The starting design is a 67-residue minibinder built from two helices joined by a loop, and its target is Dirigent protein 15 from Arabidopsis thaliana. As modelled, it has no settled position on that target. All structures and effects described here are computed predictions, not measurements, and real binding may differ.

Target sequence: RHESYYGNTKPAKLNEEKVTRVRFYLHDTLSGQNPTAVRIAHANLTGGSASPVGFGSLFVIDDPLTVGPEKHSKEIGNGQGMYVSGCKDLSKFTIVMYADLAFTAGKFNGSSISIFSRNPVAEEVGEREIAIVGGRGKFRMARGFVKVKTNKIDMKTGDAVLRYDATVYHY

Starting design: SSDEIADQLGTIKVMYLVVMRFHELKVKAAVEANGGVETEEQRKAAEKKRREIEKIYKDNVVDILNQ

Predicted starting complex, target first:
């Protein structure tokens, strides 16, 4: 019998679940003529301190992903999306990140992993975990986590190179 | 403008806090790799680096206020 907007429901038959581990470096550049992270909104709090990275700031990103930490390392994708500064206490600087980590080289070319997660930059600057909540292509229905390690940060500009060690469960 | 100066000062403060904490974690890891005993050389190097970070922060604040 035809239903309005949906078809038949059947038991699922899923392939055997796989785990894939990948490591790459994400380059978040706030400075210079060609920034990869741009603030597009910020809170205009009366009487409060207005900081470009303070609570309520929103950034759009298109950060290159590379094989190694070097500026000239081979690009293998882009991290695209946004992050917000989500902690009122600046000494506990925390972002909430929504980004798609899309691969443009190698066997995962055309696929991506999807991040939506708290990222406690200040309190866990050495190594922190963010959640994988989905994926596209070969990573459809993915789940997992990324261990993020600060490789380099420029104190004057905030420019950073971050190591991403992703553990991806997918089918 | 005063809004731009406040923005710049806030940014530098966050960067200082993040960089200083990163330094502290690297020092801790190096001591742990050395069996939990901090050598005098390690202590002096860590303090020197901490002072360098503080100087960069102070210089940046001065530059921002003088623009």
């Amino acid at each position: 019998r035809h239903e309005s907007y949906y078809g038949n429901t059947k038991p699922a038959k899923l392939n055997e679940e796989k785990v894939t581990r990948v490591r790459f470096y994400l380059h978040d550049t706030l400075s210079g003529q060609n920034p990869t992270a741009v603030r597009i909104a910020h809170a205009n709090l009366t009487g409060g301190s207005a900081s470009p990275v303070g609570f309520g700031s929103l950034f759009v990103i298109d950060d290159p992903l590379t094989v190694g930490p070097e500026k000239h390392s081979k690009e293998i994708g882009n991290g695209q999306g946004m992050y917000v500064s989500g902690c009122k206490d600046l000494s506990k600087f925390t972002i909430v990140m929504y980004a798609d980590l899309a691969f443009t080289a190698g066997k995962f070319n055309g696929s991506s992993i999807s991040i939506f997660s708290r990222n406690p930059v200040a309190e866990e600057v050495g190594e922190r975990e963010i959640a994988i909540v989905g994926g596209r292509g070969k990573f459809r229905m993915a789940r997992g986590f990324v261990k993020v390690k600060t490789n380099k940060i420029d104190m004057k500009t905030g420019d950073a190179v971050l190591r991403y060690d992703a553990t991806v469960y997918h089918y | 403008s005063s809004d731009e100066i406040a923005d710049q000062l806030g940014t530098i403060k966050v960067m200082y806090l993040v960089v200083m904490r990163f330094h502290e974690l690297k020092v801790k890891a190096a001591v742990e790799a050395n069996g939990g005993v901090e050598t005098e050389e390690q202590r002096k190097a860590a303090e020197k680096k901490r002072r360098e970070i503080e100087k960069i922060y102070k210089d940046n604040v001065v530059d921002i206020l003088n623009q």

## Mutant 1: positions 21, 57 and 60

It would seem that R21G, Y57M and N60Q together leave predicted affinity lower. They remove a charged side chain from the first helix, and an aromatic ring from the second, where they also lengthen an amide. Glycine may weaken the helix, but neither design docks reliably enough for contacts to explain the loss. The start remains the working design.

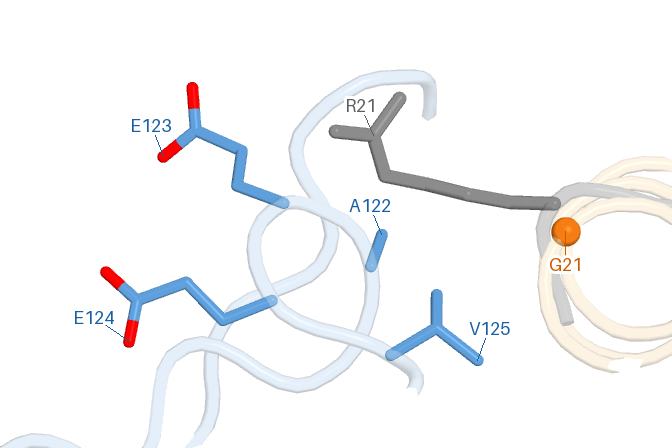
R21G is shown with target residues Ala122 to Val125, with the old side chain gray, the new one orange and the target's residues blue. In every panel, a dashed line is a polar contact in that particular model; the text counts only contacts that most of the models share.

## Mutant 2: position 10

The effect of G10S on predicted binding is about neutral. Serine adds a small hydroxyl side chain to the first helix, but the binder's placement stays uncertain, and the replacement is not kept.

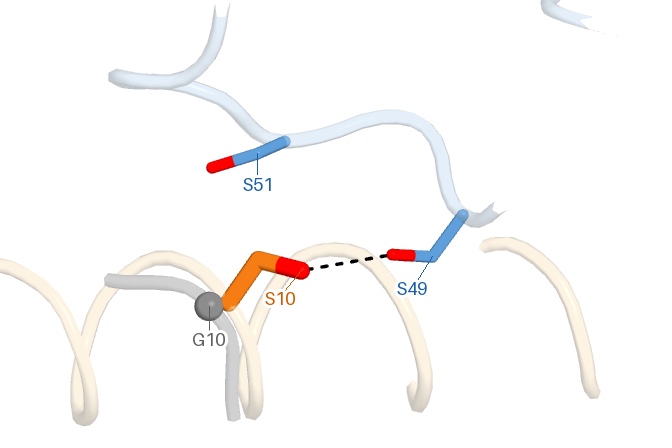
G10S is shown with target Ser49 and Ser51.

## Mutant 3: positions 10, 18 and 60

If we introduce G10N, V18F and N60Q, we can expect looser binding. Each enlarges a residue, with the valine on the first helix becoming aromatic. There is still no dependable interface from which to read a cause, and the set is dropped.

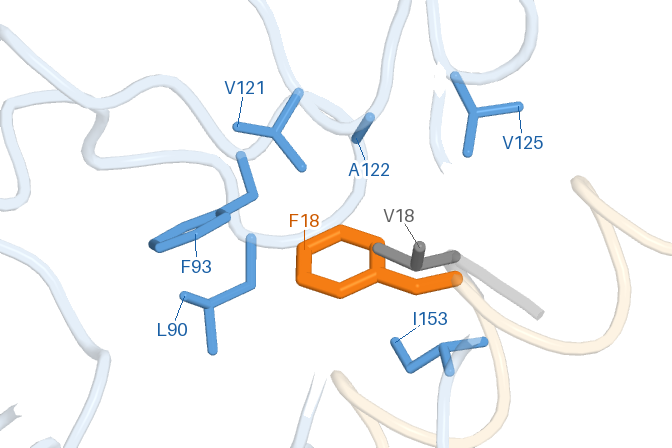
V18F is shown with target Leu90, Phe93, Val121 and Ala122.

## Mutant 4: position 7

When D7H is introduced, the modelled complex is weaker. Histidine removes a negative charge early in the first helix, but without a reliable pose the loss cannot be tied to any contact. The binder keeps Asp7.

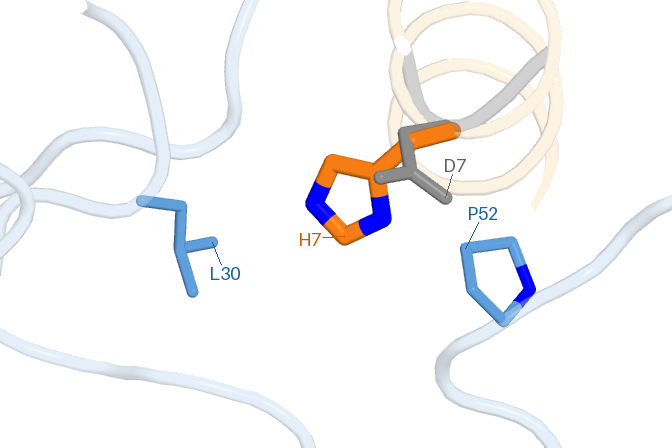
D7H is shown with target Leu30 and Pro52, with the old binder laid onto the new pose.

## Mutant 5: positions 12, 21 and 22

A quick pass on I12D, R21V and F22Y: they seem to hurt predicted binding. The first helix gains an acid, loses a base and keeps an aromatic ring at position 22. Docking remains unresolved and offers no explanation, so the working design is unchanged.

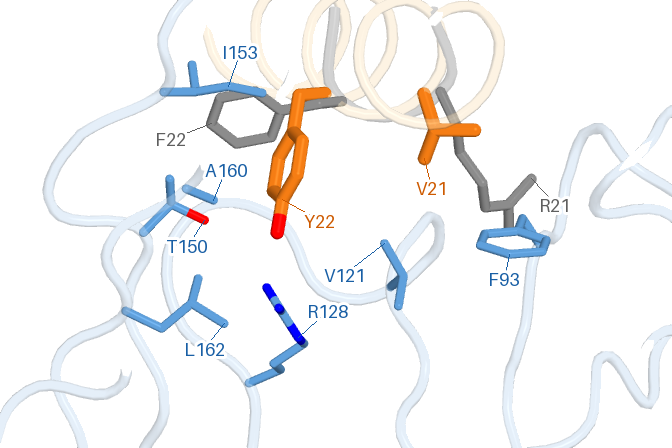
F22Y and R21V are shown with target Phe93, Val121, Arg128 and Thr150, with the old binder overlaid on the new pose.

## Mutant 6: positions 7, 14 and 56

D7F, V14L and I56W would seem to leave computed affinity lower. All add hydrophobic bulk, spread over both helices, yet the binder finds no definite site. Extra greasy surface is apparently not enough, and none of them is kept.

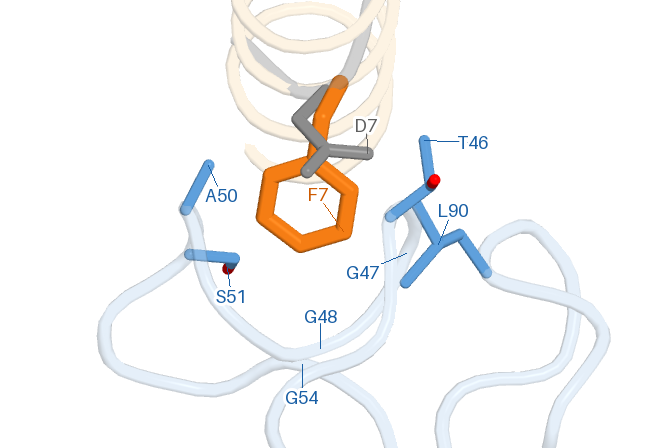
D7F is shown with target Ala50, Ser51 and Leu90, with the old binder laid onto the new pose.

## Mutant 7: positions 7, 17 and 19

The combined effect of D7W, L17H and V19N on predicted binding is roughly neutral. The first helix trades an acid for a large ring, and two aliphatic side chains for polar ones. Its placement is still undetermined, and the start remains the working design.

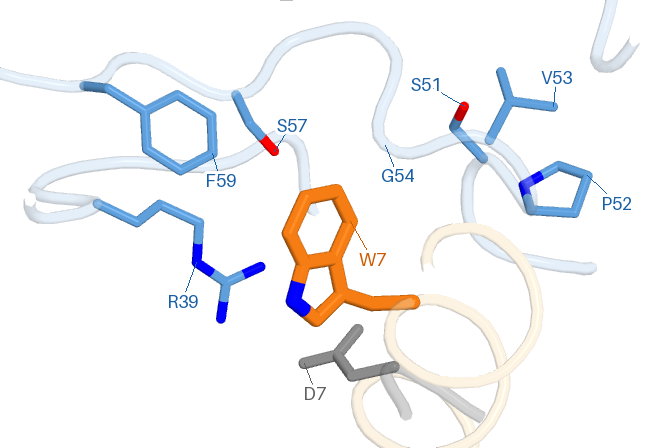
D7W is shown with target Arg39, Pro52, Val53 and Phe59.

## Mutant 8: position 22

If we introduce F22I, we see far tighter predicted binding. The binder now takes a well-defined pose, with Ile22 on its first helix resting against Ala122 and Glu124 in a target loop. Both side chains are hydrophobic, so the likely difference is shape: isoleucine may fit where a broad, rigid ring cannot. This mutant becomes the working design.

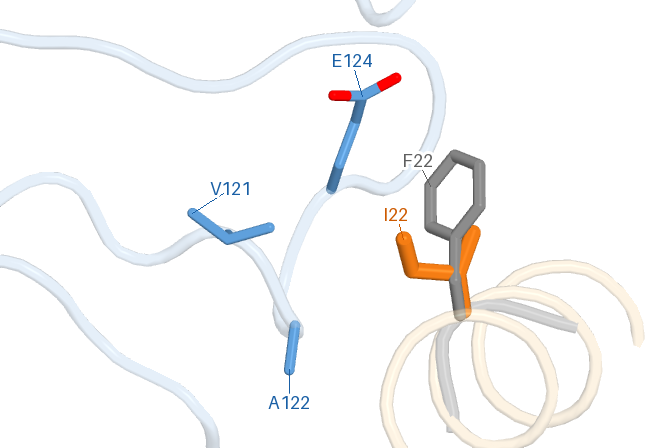
F22I is shown with target Val121, Ala122 and Glu124, with the old binder overlaid on the new pose.

## Mutant 9: position 22

When I22Y is introduced, the predicted complex is far weaker. The defined pose disappears, and with it the packing against target Ala122 and Glu124. Tyrosine behaves like the original phenylalanine, which supports the inference that an aromatic ring fits poorly here. The binder keeps Ile22.

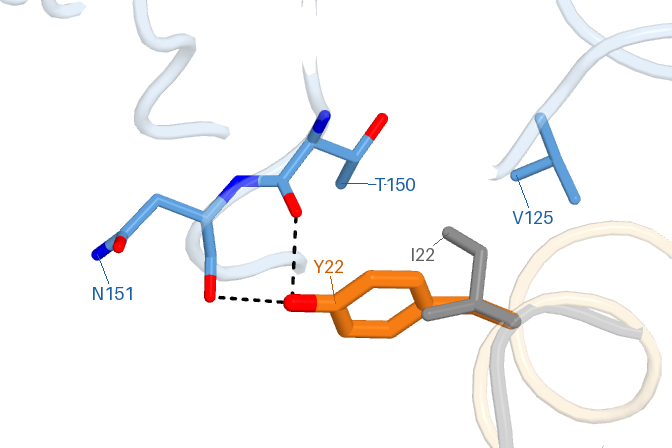
I22Y is shown with target Val125, Thr150 and Asn151, with the old binder laid onto the new pose.

## Mutant 10: positions 7, 10 and 25

On a quick pass, D7F, G10V and L25R probably hurt predicted binding. On the binder's first helix, Asp7 forms a salt bridge with target Arg39, which Phe7 gives up while lying against target Ala50 and Pro52. Binder Val10 meets that same proline, which glycine only grazed. Binder Arg25 keeps leucine's contacts with target Glu123 and Val125 and adds a hydrogen bond to the Glu123 backbone.

Elsewhere, binder Thr11 leaves target Thr157, and binder Val19 takes over from Met15 against target Ile153. The lost salt bridge may outweigh the gains, though the replacements cannot be separated. None is kept.

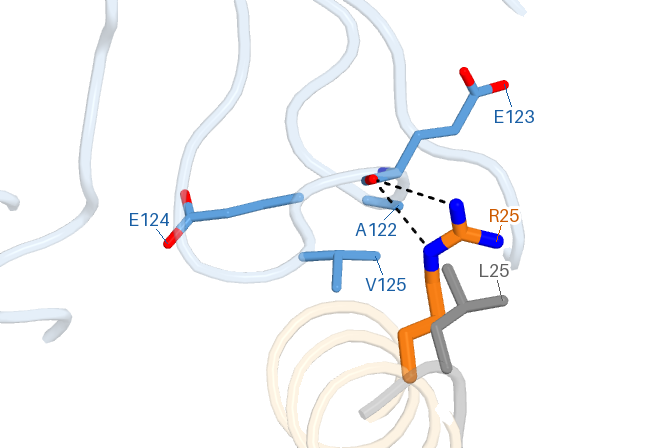
L25R is shown with target residues Ala122 to Val125.

## Mutant 11: positions 11, 12 and 56

It would seem that T11I, I12S and I56E leave predicted affinity higher. On the binder's first helix, Ile11 keeps threonine's contact with target Thr157 and also reaches the nonpolar target Val53. Binder Ser12 stays against target Lys156 and adds a hydrogen bond to the backbone of target Met155, which an isoleucine side chain cannot make. On the second helix, Glu56 lies against that methionine, as isoleucine did.

Binder Ile64 also meets target Lys156, while binder Arg21 comes close to the like charge of target Lys92. The added packing and hydrogen bond plausibly help, but no single replacement can take the credit. All three enter the working design.

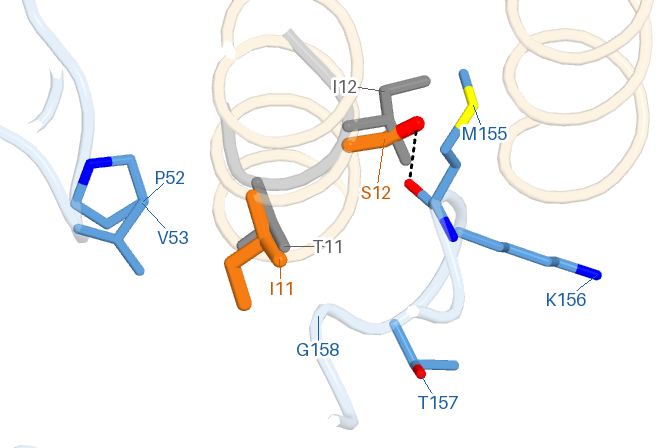
T11I and I12S are shown with target Val53, Met155, Lys156 and Thr157.

## Mutant 12: position 56

The effect of E56F on predicted binding is strongly negative. Binder Glu56 rests on target Met155, whereas with phenylalanine the binder no longer docks reliably. Rings often pair well with methionine, but here isoleucine and glutamate are both accommodated, suggesting a problem of size or shape. I56W in mutant 6 is consistent with this, though not isolated. Glutamate stays.

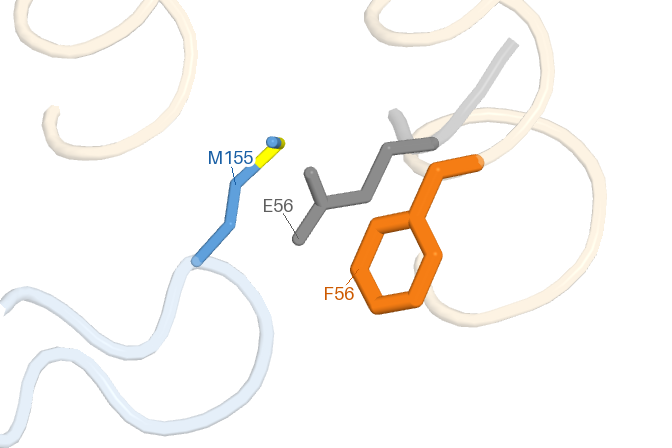
E56F is shown with target Met155.

## Mutant 13: positions 10, 18 and 64

If we introduce G10T, V18N and I64Q, looser binding is expected. Binder Val18, midway along the first helix, sits against target Phe93 and Ala122. Asparagine there leaves the alanine, touches target Ser91 and Phe93, and hydrogen bonds to the backbone of target Leu90 and Phe93. Binder Thr10 presses on target Ser51 and Pro52 more than glycine did, and binder Gln64 stays against target Lys156.

Meanwhile, binder Asp7 loses its salt bridge, Ile11 leaves target Val53, and Ser12 shifts its hydrogen bond from target Met155 to Lys156. The new bonds may not repay these losses or the cost of placing an amide on nonpolar surface. The set is dropped.

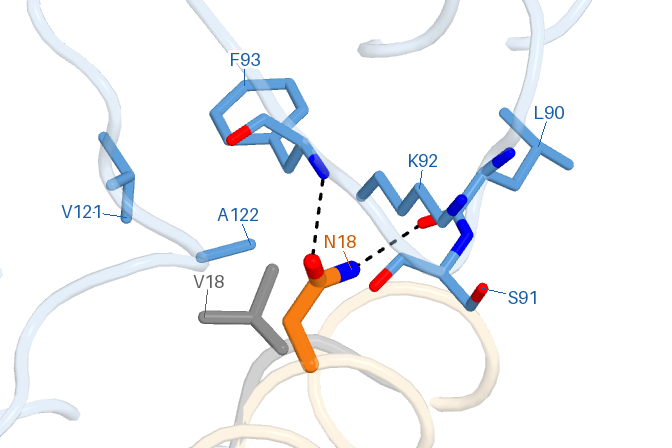
V18N is shown with target Leu90, Ser91, Phe93 and Ala122.

## Mutant 14: position 14

When V14M is introduced, the modelled complex is about as tight as before. From the first helix, methionine covers the same hydrophobic patch as valine: target Val53, Leu90 and Phe93. The patch seems to accept a longer side chain without rewarding it, and the binder keeps Val14.

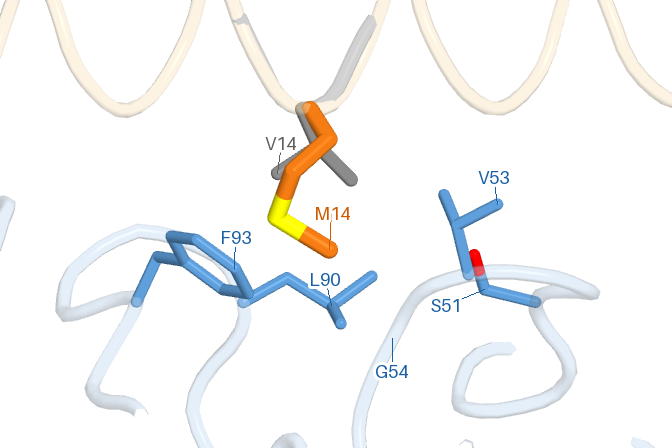
V14M is shown with target Val53, Leu90 and Phe93.

## Mutant 15: positions 7, 12 and 22

A quick pass on D7E, S12L and I22Q: they seem neutral for predicted binding. Binder Glu7 preserves the salt bridge with target Arg39. Binder Leu12 touches target Met155 but forfeits serine's hydrogen bond. Binder Gln22 keeps isoleucine's packing and adds hydrogen bonds to target Thr150 and the Val121 backbone.

Other contacts shift both ways: binder Lys26 reaches target Glu124, for example, while binder Val18 leaves target Ala122. Gains and losses may cancel. Position 22 appears to tolerate a flexible polar side chain, but the working design is unchanged.

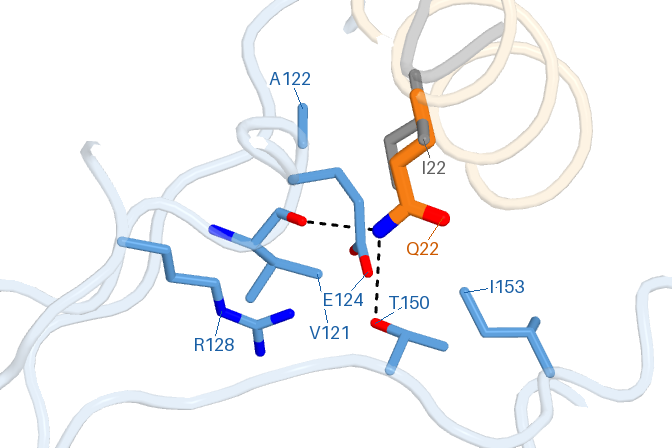
I22Q is shown with target Val121, Ala122, Glu124 and Thr150.

## Mutant 16: positions 22, 39 and 63

I22R, T39S and D63E would seem to leave predicted affinity higher. Binder Arg22 retains isoleucine's packing against target Ala122 and Glu124, hydrogen bonds to target Thr150 and the Val121 backbone, and forms a salt bridge with Glu124. Its long, positive side chain plausibly suits this acidic loop, despite the nearby positive charge of target Arg128.

Position 39, in the binder's loop, makes no lasting contact before or after, and binder Glu63 keeps aspartate's salt bridge with target Lys156. Elsewhere, binder Arg21 pairs with target Glu123, Val18 reaches target Val121, and Ile11 leaves target Val53. The contacts point to I22R, although it is not tested alone. All three are kept.

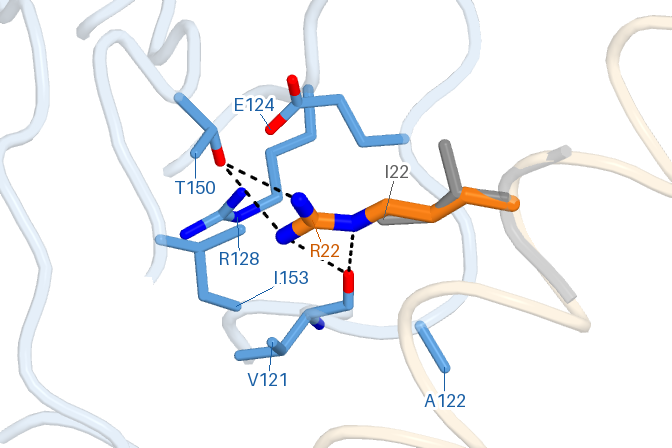
I22R is shown with target Val121, Glu124, Arg128 and Thr150.

## What the target favors

Mutant 16 is the best design overall and is predicted to bind far better than the start, with a well-defined interface. It carries T11I, I12S, F22R, T39S, I56E and D63E.

Final design: SSDEIADQLGISKVMYLVVMRRHELKVKAAVEANGGVESEEQRKAAEKKRREIEKEYKDNVVEILNQ

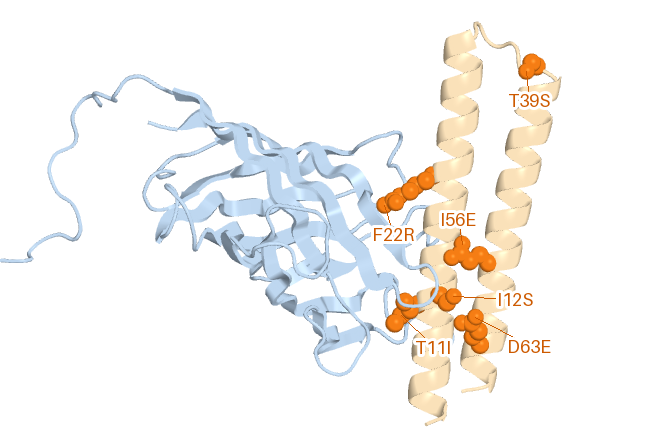
The final complex is shown with the target pale blue, the binder pale orange and the side chains that differ from the start as orange spheres.

The predictions favor a first helix with a nonpolar middle. Binder Val14, Leu17 and Val18 cover the target patch around Leu90 and Phe93, while binder Met15, Tyr16 and Val19 meet target Met155, and binder Ile11 meets target Pro52 and Thr157. The second helix supports this with Ile53 and Glu56 on target Met155, and Asn60 and Ile64 on target Lys156.

Around that core, the favored design has acids at binder positions 7 and 63, facing target Arg39 and Lys156, and a small hydrogen bond donor at position 12. Binder Arg21 and Arg22 face target Glu123 and Glu124, with binder Leu25 against target Val125. These preferences rest largely on modelled contacts and combined replacements.

The clearest predictions, from single replacements, are to avoid phenylalanine or tyrosine at binder position 22, where isoleucine does far better, and phenylalanine at position 56. More tentatively, they favor keeping position 7 acidic and position 18 compact and nonpolar.